Designing a minibinder against ribosomal protein bS16

The binder covers a mixed surface on bS16, a protein of the small bacterial ribosomal subunit: a hydrophobic patch where several strands meet a helix, flanked by lysine-rich loops.

Target sequence: MLMIRLQRIGKLKQPTYRLVVSEKARDTQAGSLEILGEFNPLLKEKAVTFKEDRIKYWMSKGAQPSETVHNILIDLGIISGKKKGKVNISKKRQTKLDAKKSQPAA

Starting binder, 73 residues: SAAERIRRLERLPKTIMTILEYGDDDLSSFREQLEAAYLAAVAELPPRLQRKYRRDFRRYRRRRAAAGGPPPQ

A model of the two together, with the target as the first chain:
Amino acid sequence: MLMIRLQRIGKLKQPTYRLVVSEKARDTQAGSLEILGEFNPLLKEKAVTFKEDRIKYWMSKGAQPSETVHNILIDLGIISGKKKGKVNISKKRQTKLDAKKSQPAA
Amino acid sequence: SAAERIRRLERLPKTIMTILEYGDDDLSSFREQLEAAYLAAVAELPPRLQRKYRRDFRRYRRRRAAAGGPPPQ
């Protein structure tokens, strides 16, 4: 199965990521088929350099974005749809209200 | 247009927060650096929008403090 996922490639103090398409079942360092872009939040002008055409091409070939990638692609307007995954903020908001009642404010 | 420029400026903090909220431990291992970059990106927004994103950031921080330890100040 083809997946589109983020790879963390930066070291300490260098938060850099690479968007790749790869085979899910083949987990080798050389397993990526193509680099689809980069994300480096420290590069203000070029922080998000995702290749929209290549992303859409691989998705048309059946590549599945990870939940995190799916949500990012929605944020960027590359795809449309509903956010996926563990919406921890919404569910944790309910839990947080209960915890807030039982904890002193910091 | 001004609206289009603002939408472009919002992309960076949105992407960072998605990694902080939805990313696994490996993706969010640069947490302090991502948090700093988020605030720097928010500072580029119009003041009206800065309030929204700073509120989201404080909510995120309080949630982490409740789960993992005292909040940094």

The binder's first helix lies across target F39, I72 and L76, while its second covers target R8, P15 and Y17. All structures and binding effects here are computed estimates, and none has been tested experimentally. Each step mutates the current lead, the best design up to that point, and is compared with it.

The first step, Y22Q+S29Q, is predicted to be neutral. At the end of helix 1, glutamine trades the tyrosine's contacts with target T68, K86 and V87 for hydrogen bonds to target N71 and the K84 backbone. In helix 2, binder Q29 preserves the hydrogen bond to target R8. The exchanges seem to balance, and the starting design stays.

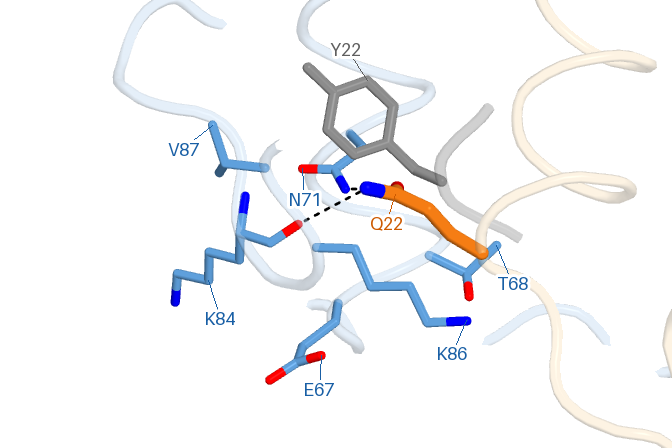
Y22Q, with the old side chain in gray, the new one in orange, and target residues including T68, N71 and K86 in blue. These views use one predicted model apiece and draw its polar contacts as dashes; only those that persist from model to model count as bonds in the text.

R8L, in helix 1, leaves predicted affinity about the same. The arginine has no stable partner, and the leucine only grazes target E45. A salt bridge appears between binder R5 and target E45, but brings no evident advantage, and the mutation is dropped.

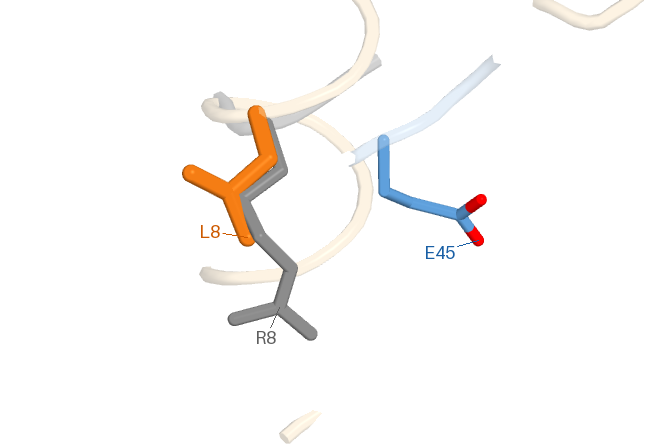
R8L beside target E45, with the old binder overlaid on the new pose.

E21L is predicted to strengthen binding. The glutamate, late in helix 1, makes no lasting contact, whereas the leucine's backbone hydrogen-bonds to that of target N88. Binder I16 also gains contact with target F39. Since the new bond involves main-chain atoms, leucine may help indirectly by settling this end of the helix against the target loop. This becomes the current lead.

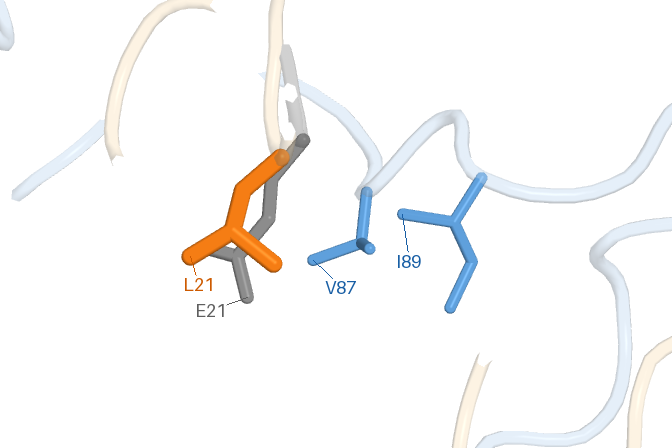
E21L near target V87 and I89.

Y22D+D24E ranks level with the current lead and is not kept. Binder D22 hydrogen-bonds to target T68 but lacks the ring's packing along target G85 to V87, and loop residue E24 finds no partner. The pose shifts, bringing binder L21 against target V87 and I89, which may compensate.

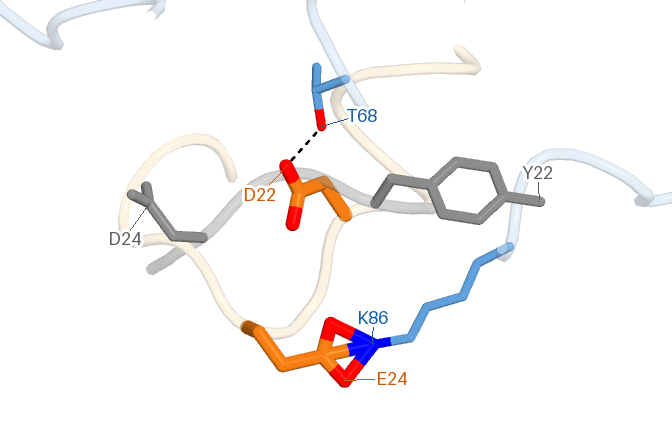
Y22D+D24E with target T68 and K86, the old binder superposed on the new pose.

L34M, in helix 2, is predicted to be neutral. The leucine rests on target P15, while the longer, flexible methionine reaches target Y17, F39 and P41. Binder I19 meanwhile loses target Y17, so packing appears merely redistributed. Leucine stays.

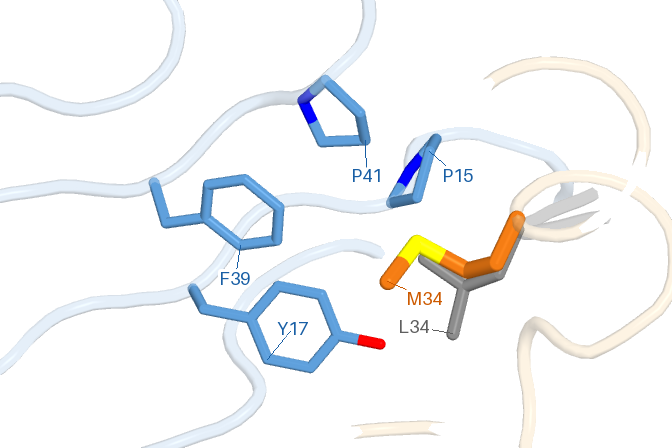
L34M among target P15, Y17, F39 and P41.

With T18V, predicted affinity increases. Both side chains sit against target N71 and I72 from helix 1, but valine gives up the hydrogen bond to target D75. Swapping a hydroxyl for a methyl preserves the branched shape and probably lowers the cost of shedding water here. V18 joins L21 in the current lead.

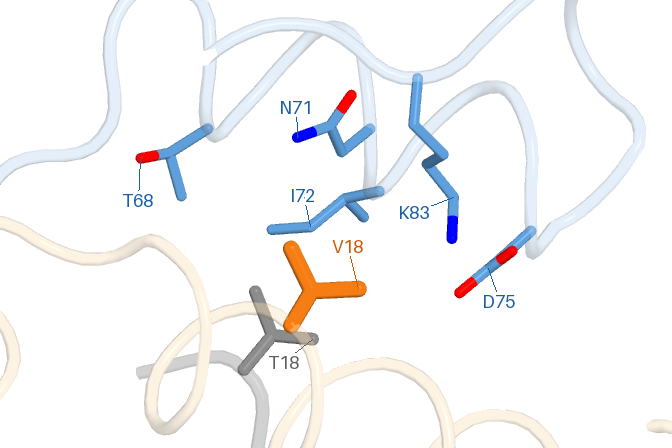
T18V facing target N71, I72 and D75.

R8L, tried on this new background, is predicted to weaken binding. Leucine now lies against target E45, a poor chemical match for it, while binder R11 and I16 lose contact with target V48 and F39, respectively. Given its earlier neutral result, the cost seems to depend on context. The binder keeps its arginine.

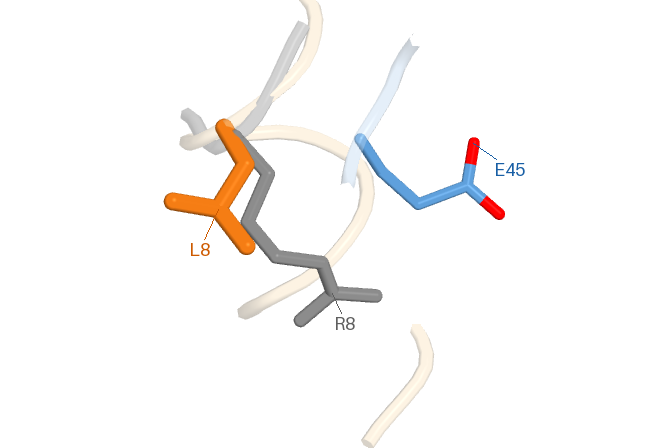
R8L next to target E45.

F30Y+R64D ranks lower. In helix 2, tyrosine touches the same target residues as phenylalanine: R8, K13 and P15. In helix 3, aspartate loses the arginine's packing and hydrogen bond with target I89, and binder Y60 lets go of I89 too. That loss plausibly outweighs relieving the repulsion with target K91, although the two mutations cannot be separated.

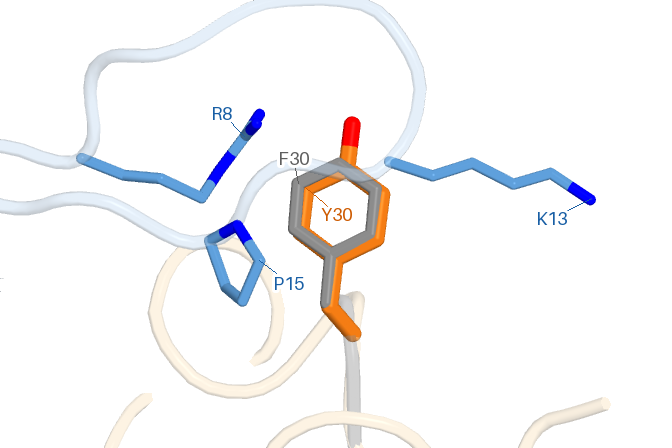
F30Y with target R8, K13 and P15, the old binder overlaid on the new pose.

V18Q is predicted to be deleterious. Glutamine retains contact with target N71 and I72 and restores a hydrogen bond to target D75. Both polar residues tried here make that bond and both rank below valine, suggesting that a compact nonpolar group is worth more at this site.

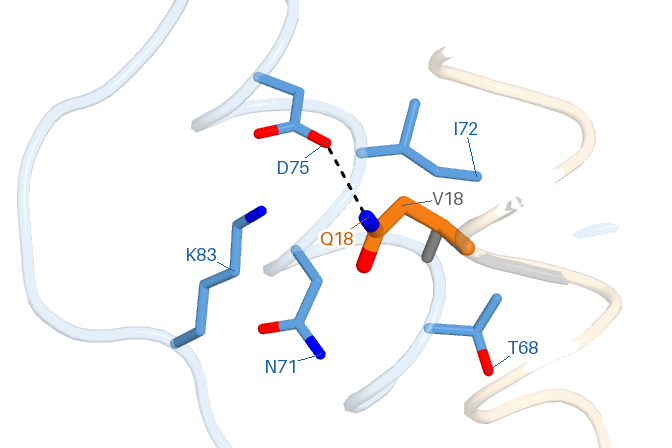
V18Q beside target N71, I72 and D75.

With T15F, predicted affinity decreases sharply. The threonine, midway along helix 1, meets target F39 and I72, and the ring additionally reaches target L6, V48 and F50. However, binder F30 loses target K13, and binder L34 loses target Y17. The ring may be too bulky for both helices to seat well, despite its suitable hydrophobicity.

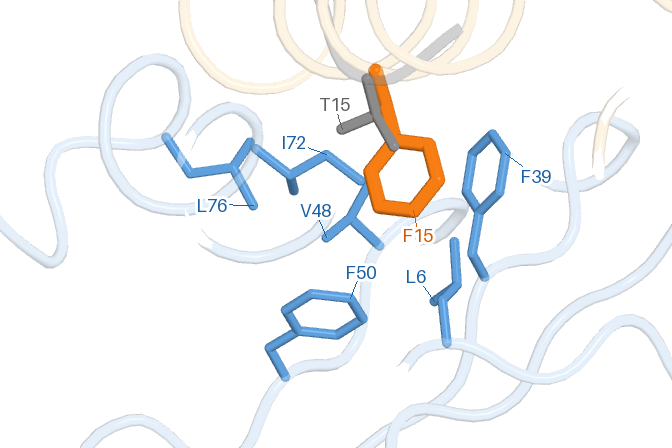
T15F amid target L6, F39, V48, F50 and I72.

L20T ranks far lower, and the model cannot place this variant reliably on the target. The leucine only brushes target N88 and I89, so direct contacts do not explain the drop. Threonine, a poorer helix former, might disturb helix 1 or the binder's own core.

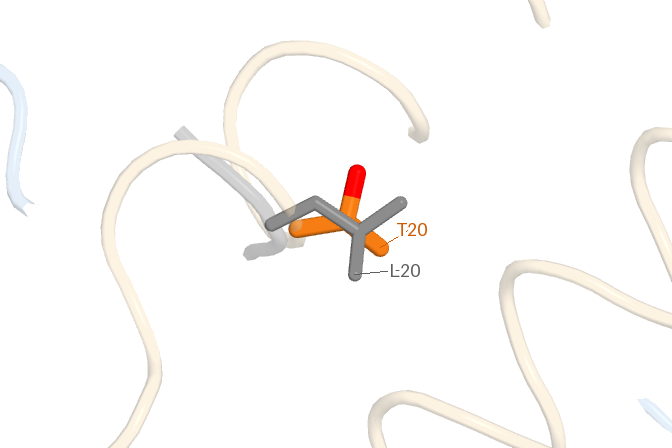
L20T, with the variant superposed on the earlier design's pose and no target residue close enough to draw.

A37V+E44A, both in helix 2, makes little difference to predicted binding. Valine turns a glancing contact into packing against target P41 and L42, while alanine removes a salt bridge to target K44. Gain and loss may cancel, and neither mutation is carried forward.

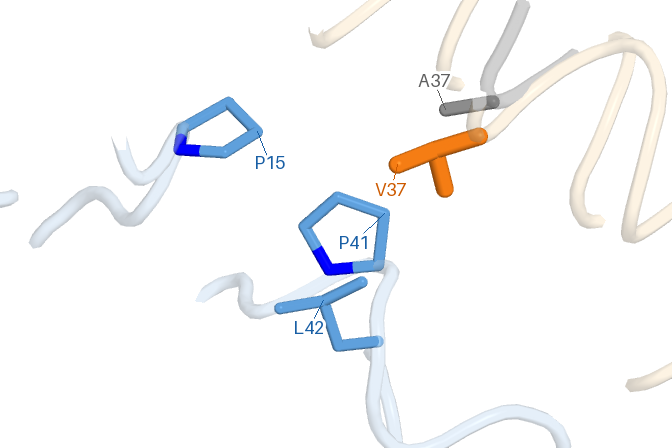
A37V near target P15, P41 and L42.

P13I+T15V is predicted to be beneficial. Binder V15 keeps target F39 and I72 and adds V48 and L76, fitting the hydrophobic patch without an aromatic ring's bulk. Binder position 13 has no persistent target contact either way, but replacing proline could regularize helix 1. Either mutation or both may be responsible, and both enter the current lead.

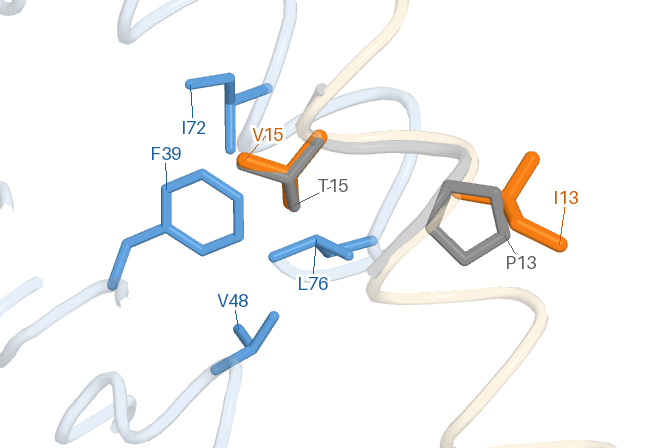
P13I+T15V with target F39, V48, I72 and L76.

F30S ranks about the same. The phenylalanine spreads over target R8 and the loop from G10 to P15. Serine keeps target P15 and hydrogen-bonds to target R8, which loses its salt bridge to binder D26. The ring appears dispensable at this polar edge, though it stays in the current lead.

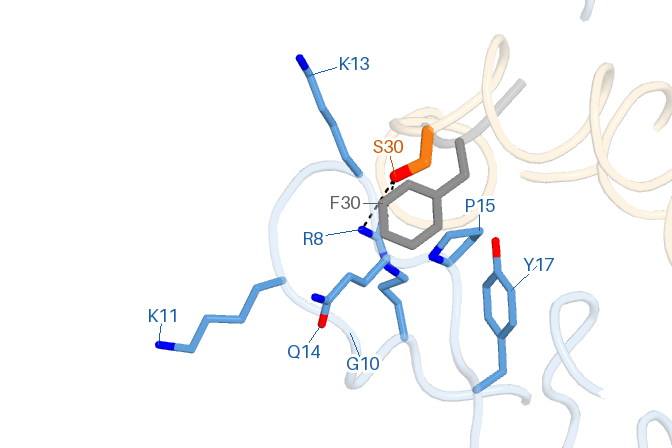
F30S against target R8, G10, K11, Q14 and P15.

R8N+L27V is predicted to weaken binding. Asparagine gains a hydrogen bond to the backbone of target E45. At the start of helix 2, valine preserves the main-chain bond to target Y17 but loses leucine's packing against target L6, Y17 and T68. Its shorter reach is a likely cause, although losing binder R8 may also contribute.

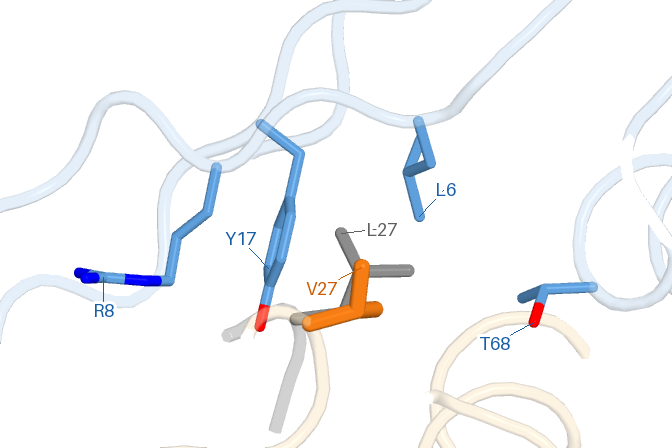
L27V among target L6, R8, Y17 and T68.

R5Y leaves predicted affinity essentially unchanged and is set aside. Early in helix 1, tyrosine leans on target E45 where arginine had no regular partner, while binder V15 loses target V48. Extra contact at this rim seems to buy little.

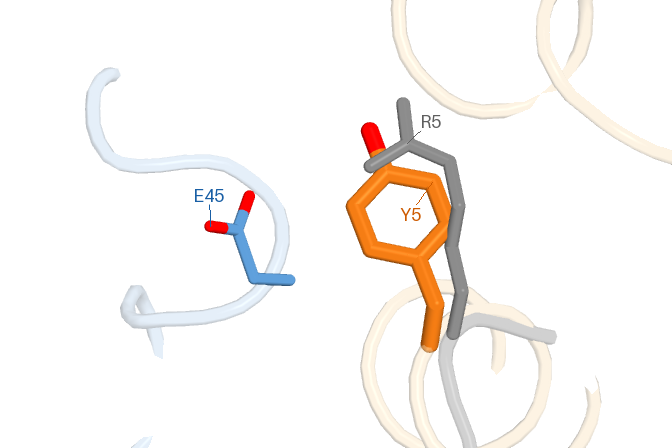
R5Y beside target E45.

A37S is predicted to be neutral. Alanine sits on target P41, whereas the more polar serine only skims P41 and L42. This peripheral position appears to accept several small side chains, and alanine remains.

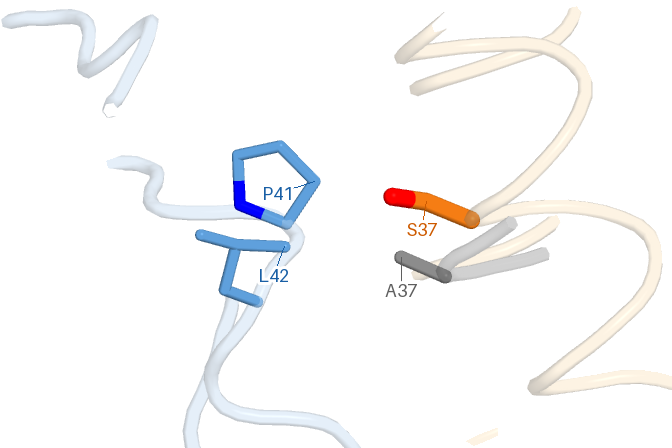
A37S near target P41 and L42.

R11Q+G68A ranks alongside the current lead without replacing it. In helix 1, glutamine maintains contact with target L76 and adds V48, suggesting that the positive charge is unnecessary. Binder position 68, in the tail loop, has no consistent target contact in either form.

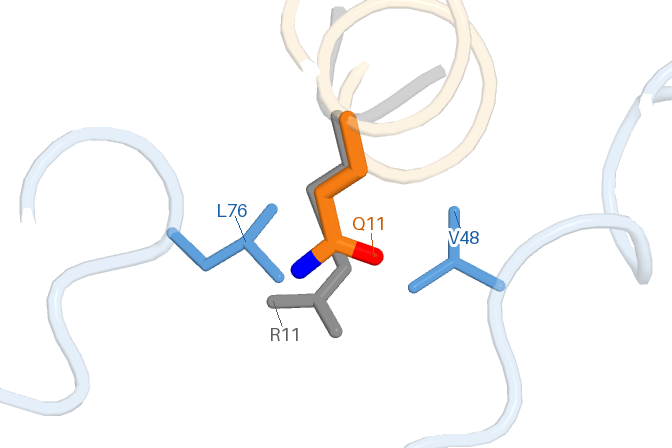
R11Q with target V48 and L76.

L12V+V15T has no clear effect on predicted binding and is not adopted. Binder V12 keeps target P41 but loses F39 and A47, and binder T15 gives up target V48 and L76. The contacts do not explain this tolerance. It hints that P13I contributed to the earlier gain, though that mutation is never tested alone.

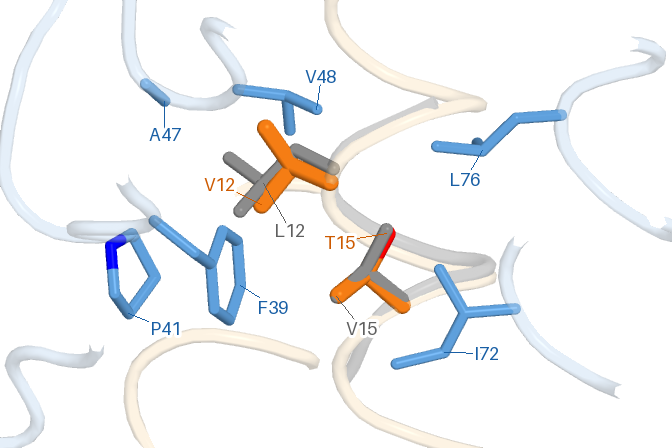
L12V+V15T facing target F39, P41, A47, V48, I72 and L76.

The best design overall carries P13I+T15V+T18V+E21L. It ranks far higher than the start, and its interface is predicted with confidence.

Final sequence: SAAERIRRLERLIKVIMVILLYGDDDLSSFREQLEAAYLAAVAELPPRLQRKYRRDFRRYRRRRAAAGGPPPQ

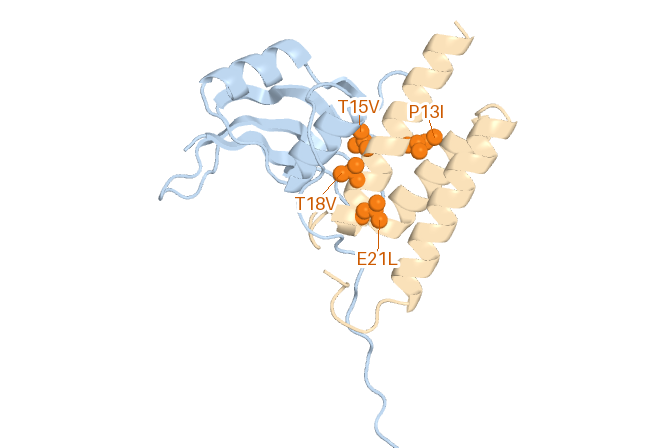
The whole final complex, with the target in pale blue, the binder in pale orange and the side chains that differ from the start as orange spheres.

For this target, the predictions favor a first helix that presents modestly sized nonpolar side chains. Binder L12, V15, I16, V18 and I19 cover the patch around target F39, P41 and I72. Valine is preferred at binder position 18, even at the price of a hydrogen bond, and leucine outranks glutamate at 21, where the backbone meets target N88. Valine at binder position 15 is favored together with isoleucine in place of proline at 13.

Beyond that helix, the models support keeping binder L27 against target L6 and Y17, and binder R64 against target I89, although both inferences rest on paired mutations. Binder positions 5, 11, 22, 29, 30, 34 and 37 each tolerate some change. The largest predicted penalties come from a bulky ring at binder position 15 and from threonine in place of L20, a residue that hardly meets the target. Replacing binder R8 brings no predicted gain and can be costly.